User: The target is 7,8-dihydroneopterin aldolase from Deinococcus: MNSRVVLQGLEFFARHGVFAAETELGARFVVDAELHYPFADLNDDLSGAVNYAEAYALIAQLVTQERFDLIETLAARIARGLLAAHLPLQRVTVRVHKPAAPVAGIFRDIYAELTLDRETQSA

The starting design is a 65-residue minibinder: QYLTDNEVYDKVYQWVLILAIKGKDFPFSKEEIKHFEYILKGLKKLADKGDEQAKNILKFYKRVQ

Predicted starting complex, target first:
Amino acid sequence: MNSRVVLQGLEFFARHGVFAAETELGARFVVDAELHYPFADLNDDLSGAVNYAEAYALIAQLVTQERFDLIETLAARIARGLLAAHLPLQRVTVRVHKPAAPVAGIFRDIYAELTLDRETQSA
Amino acid sequence: QYLTDNEVYDKVYQWVLILAIKGKDFPFSKEEIKHFEYILKGLKKLADKGDEQAKNILKFYKRVQ
């Protein structure tokens, strides 16, 4: 089964980055989240699904109410938070985009991507 | 190529942050300077229309140049 709900293009103003100027000025960040869980046997009942309004709220809280030096860290925090909060979720993919990254050059985007599975075993 | 408002903002934030981090004498290429000047015109148009975010960025830019 390869079923998912995607929250795509979630836009936030935030202050992530390693430089003080990034914290002072802020910038636009964009998040995508792929919520992988089985759709079979939902019986048209929200209790068996991932509530994407709640998933959105968790993402928004992490992006706007916390501050991280690295978008990799933010992506990992979002992915772990989504898995912990949503029991049906089997896999999550998170992309954190930083199109205003202060890298000299001409580019469309820079993003970090992380995929986590619920059933990954601890050593 | 036509830029959306978000694309204008992203590029202005990128360049203004580079100036703040690396200093106004950072050796941008001629092509990078041309690109930034084009984007800055777009930002100024937004500010002239009353866009508060554009006004704030222009204020920050004035401080770091």

Where does it sit?

Reply: The binder's first helix lies across target residues F19 to R28 and the target loop running from P99 to R108. Its third helix meets target E24 and L25. All structures and binding outcomes here are computed, and none is measured.

User: What happens in the first trial, with K11R and G42E in the binder?

Reply: The pair comes out ahead in the prediction and becomes the running best. On helix 1, K11 only grazes target F107, whereas arginine rests against it and hydrogen-bonds to the backbone of target P99, F107 and R108. Position 42, on helix 2, makes no lasting contact either way. Arginine's broad hydrogen-bonding head may suit this loop, but neither mutation is tested alone.

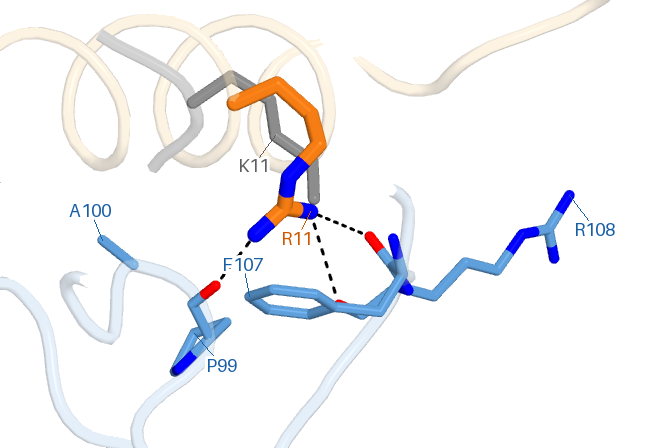
K11R beside target P99, F107 and R108, with the old side chain gray, the new one orange and target residues blue. Here and below, any dashes link polar atoms that lie close in one sampled model; a bond that most other predictions lack is treated as absent in the text.

User: What does D10N do?

Reply: Predicted affinity is lower than for the running best. On helix 1, D10 forms a salt bridge with target R28 and touches target P99. Asparagine keeps the P99 contact but loses the bridge. Since the two side chains are similar in size, the missing charge is the likely cause.

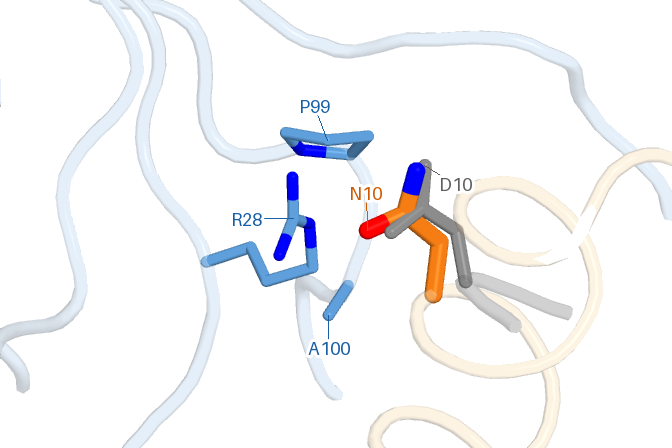
D10N with target R28, P99 and A100.

User: And F26Q?

Reply: It is predicted to destabilize the complex, so F26 stays. This binder loop residue leans on target A104, while glutamine finds no steady partner. A nonpolar ring probably covers the alanine better than an amide can.

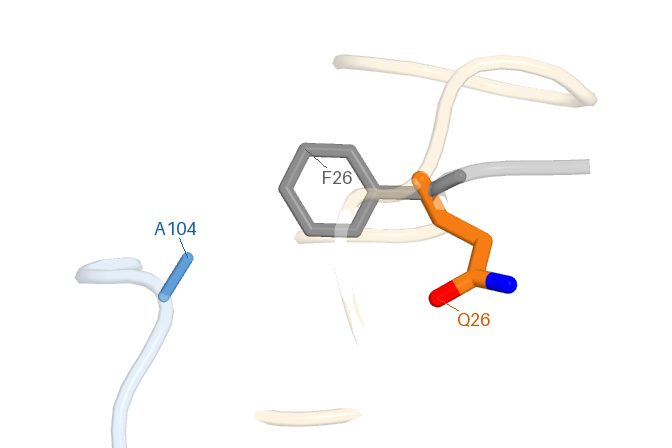
F26Q with target A104.

User: How does A20L fare?

Reply: It comes out about level in the prediction and is not kept. On helix 1, A20 just brushes target A21 and L25. The larger leucine settles against A21, but that added contact brings no evident benefit.

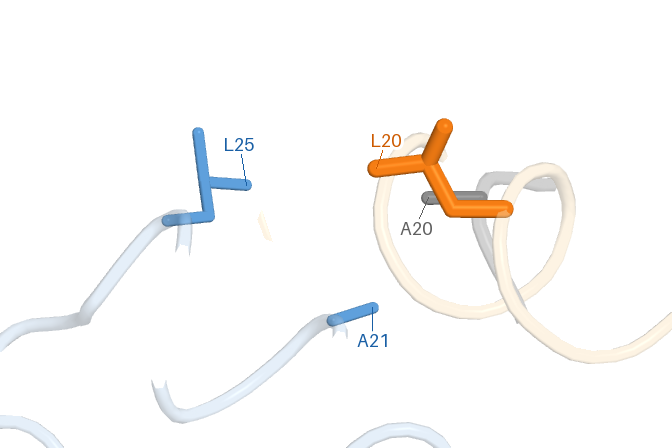
A20L near target A21 and L25.

User: What about I18T?

Reply: Predicted affinity is essentially unchanged, and I18 remains. Both side chains at this helix 1 position touch target P102 and A104. Threonine branches close to the backbone as isoleucine does, which may let it fill a similar role.

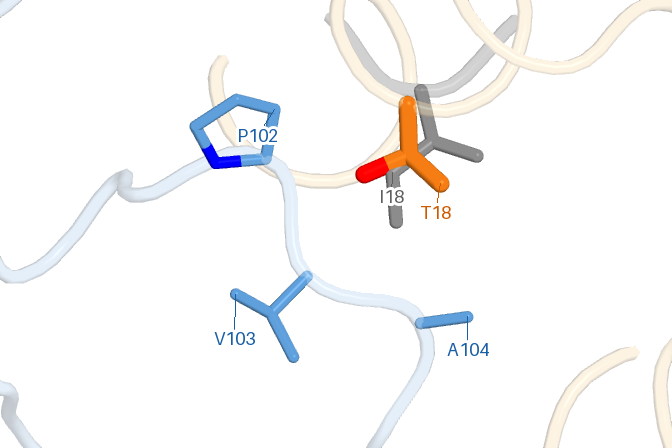
I18T beside target P102, V103 and A104.

User: What follows from L17E?

Reply: It comes out behind the running best in the prediction. On helix 1, L17 lies against target L25. Glutamate also reaches target A21 and E22, but brings its negative charge close to that of E22. Repulsion, along with a less hydrophobic partner for L25, plausibly outweighs the wider contact.

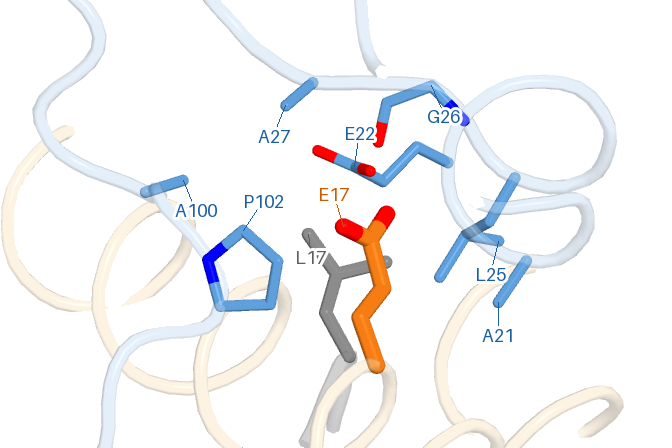
L17E among target A21, E22 and L25.

User: How do D10Q and I18N do together?

Reply: Predicted affinity is far lower, and both are dropped. The running best has D10 paired with target R28, and I18 against target P102 and A104. The mutant cannot be placed reliably on the target, so its contacts are unknown. Losing a charge and a nonpolar surface together could be responsible, but their shares cannot be separated.

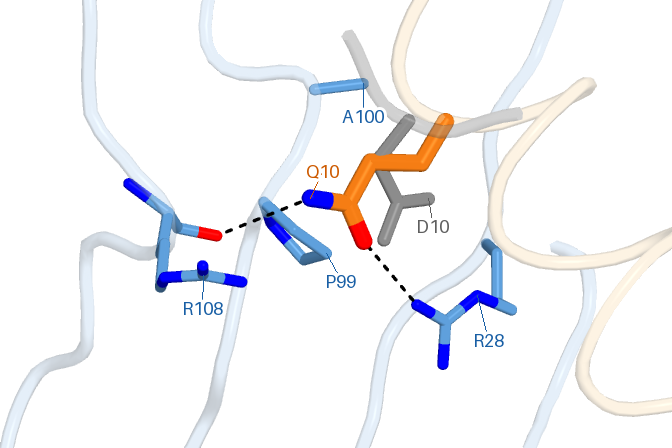
D10Q with target R28, P99, A100 and R108.

User: What is the result of I21R?

Reply: It is predicted to destabilize the complex greatly, so isoleucine stays. From helix 1, binder I21 touches both target F19 and P102, while arginine retains only F19. A long, charged side chain seems poorly suited to joining these nonpolar rings.

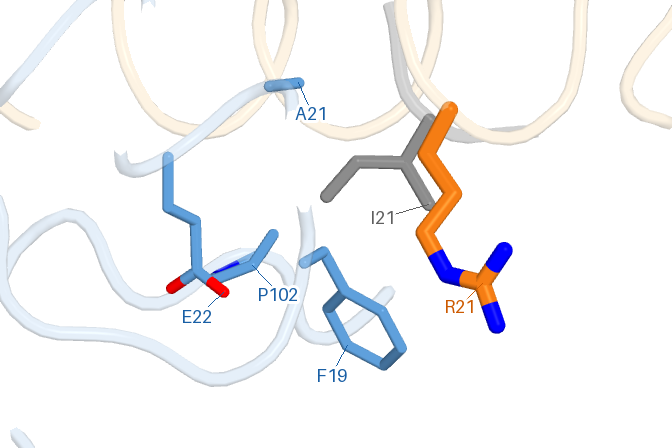
I21R near target F19 and P102.

User: And Y2H with Q14E?

Reply: This pair falls far behind in the prediction and is discarded. Position 2, in the binder's opening loop, has no steady target contact before or after. On helix 1, Q14 sits against target A100 and F107 and hydrogen-bonds to the backbone of target V103 and G105. Glutamate keeps the packing but loses those bonds. Unlike glutamine, it cannot donate a hydrogen bond to a backbone carbonyl, a likely explanation, though Y2H may contribute.

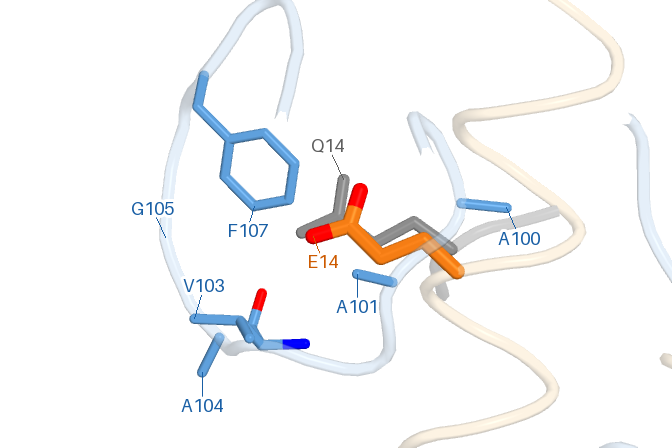
Q14E with target A100, V103, G105 and F107.

User: What about L17Y with E31R?

Reply: Together they lower predicted affinity, and the running best stands. Where L17 touches target L25, tyrosine adds target A21, E22, A27 and P102, plus a hydrogen bond to the backbone of target G26. Position 31, on helix 2, contacts target I106 as either residue. These contacts do not explain the decline, and neither mutation can be blamed alone.

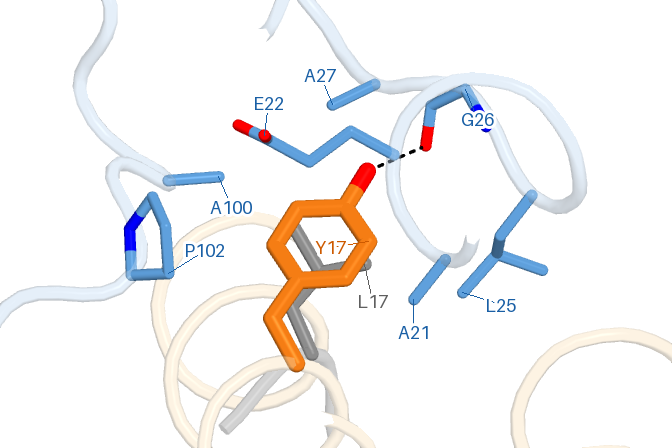
L17Y among target A21, E22, L25, G26, A27 and P102.

User: How does Y13T turn out?

Reply: It is predicted to stabilize the complex and joins the running best. On helix 1, Y13 hydrogen-bonds to the backbone of target L25 and G26 and lies against target G26, A27 and A100. Threonine keeps only A100. Meanwhile, binder D10 gains contact with target A100, and binder L17 with target A21 and E22. The smaller residue may let the helix settle more comfortably, although similar gains also appear in trials that bring no improvement.

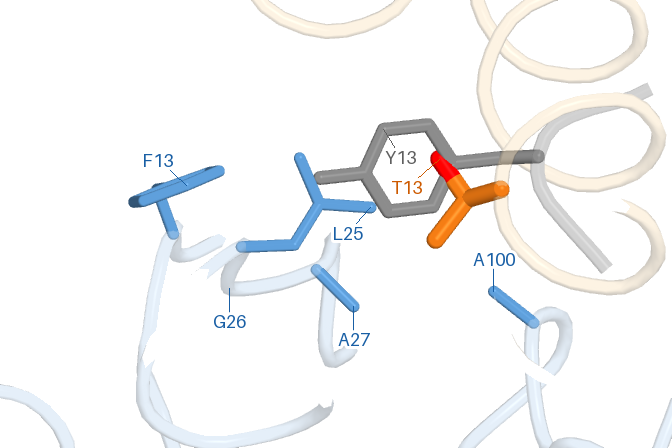
Y13T with target L25, G26, A27 and A100.

User: What does I39A do?

Reply: Predicted affinity is higher, and the mutation is carried forward. Neither isoleucine nor alanine at this helix 2 position has a lasting contact with the target, so the interface offers no explanation. Alanine favors helices, and an effect within the binder is possible.

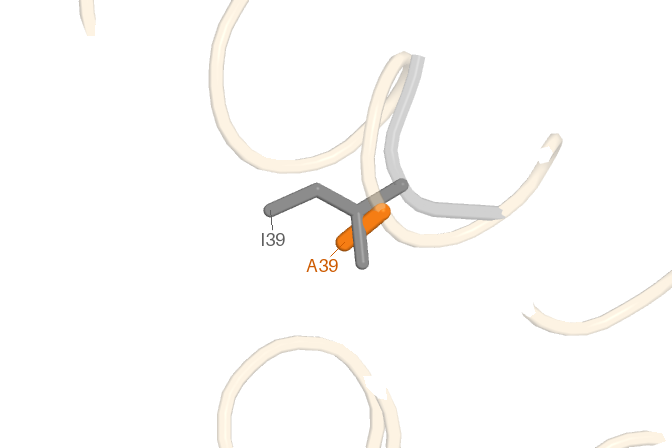
I39A, with no target residue near enough to draw.

User: And F60Y?

Reply: The prediction is about even with the running best, which keeps F60. Both rings reach from helix 3 to target E24 and L25, and tyrosine adds a hydrogen bond to E24. That bond may do little more than replace bonds to water.

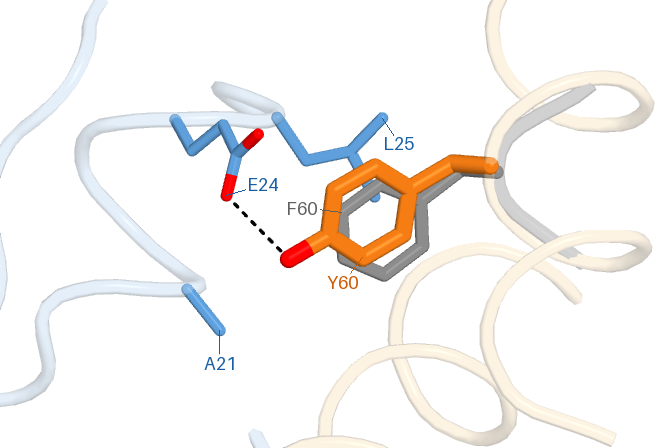
F60Y beside target E24 and L25.

User: What happens with N6E?

Reply: Predicted affinity hardly moves, so N6 stays. On helix 1, it hydrogen-bonds to target E11 and touches target R28. Glutamate keeps the R28 contact but trades the bond for a like charge near E11. Attraction to the positive R28 might offset that cost.

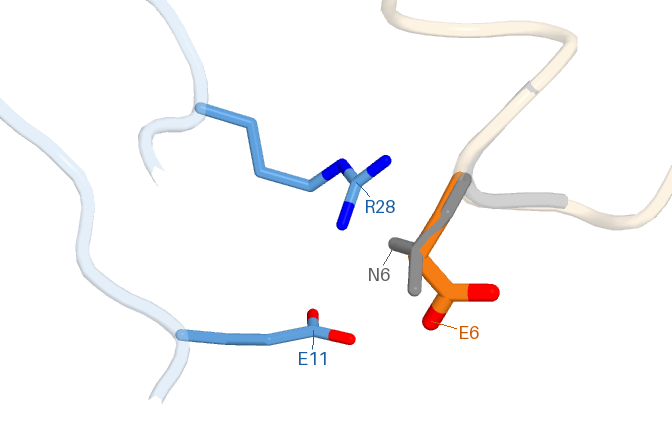
N6E with target E11 and R28.

User: How about D5P and R63K?

Reply: They leave the complex about as stable in the prediction, and neither is adopted. Position 5, on helix 1, has no steady target contact in either form. On helix 3, lysine preserves the salt bridge that R63 makes with target E24, suggesting that either positive side chain can serve.

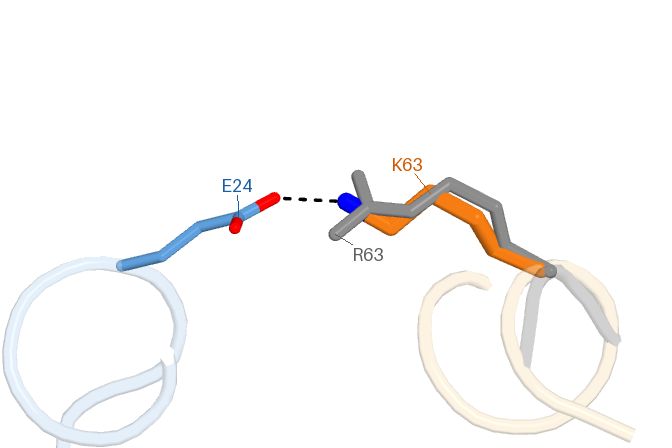
R63K with target E24.

User: What does Q14Y give?

Reply: It comes out behind in the prediction, and Q14 is retained. Tyrosine keeps the contacts with target A100 and F107 and the backbone bonds to target V103 and G105, and adds target P102. However, binder R11 loses its bond to target P99, while binder D10 and I18 lose touch with target A100 and V103, respectively. The bulkier ring may fit at its neighbors' expense.

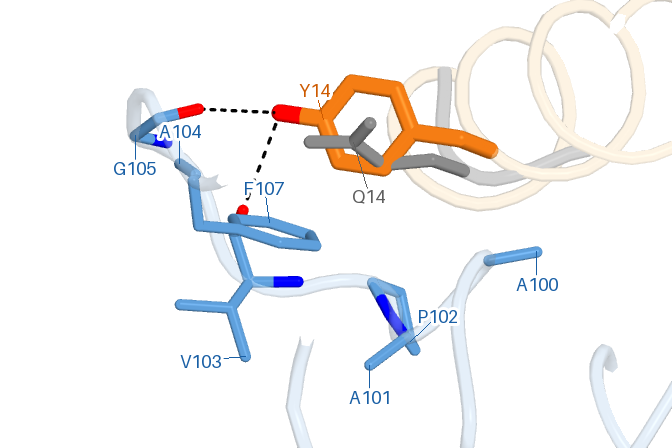
Q14Y among target A100, P102, V103, G105 and F107.

User: Which design is best overall?

Reply: It is the one carrying K11R, Y13T, I39A and G42E: QYLTDNEVYDRVTQWVLILAIKGKDFPFSKEEIKHFEYALKELKKLADKGDEQAKNILKFYKRVQ

Its predicted affinity is far higher than the starting design's, and its interface is modelled with confidence.

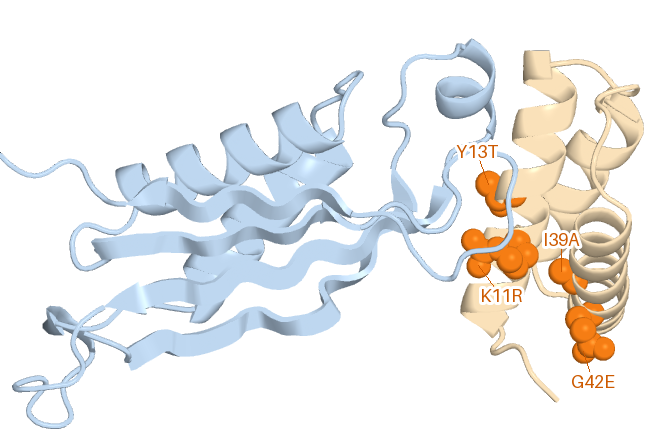
The whole final complex, with the target pale blue, the binder pale orange and side chains that differ from the start as orange spheres.

User: What does this target want from a binder?

Reply: The predictions favor a first helix that combines well-placed polar groups with nonpolar packing. Binder position 10 does best with a negative charge facing target R28, and position 14 with glutamine bonding to the backbone of target V103 and G105. Arginine at 11 reaches the same target loop, though its benefit is seen only alongside G42E. Hydrophobic binder residues cover the nonpolar patches: L17 at target L25, I21 at target F19 and P102, and F26 at target A104. Threonine is preferred to tyrosine at 13, and alanine to isoleucine at 39, off the interface. Binder positions 6, 18, 20, 60 and 63 tolerate the alternatives tried in the level trials.

In the binder, the predictions argue against neutralizing D10, putting charge at 17 or 21, and swapping F26 for a polar side chain. At 14, they disfavor a bulky ring and probably an acid too.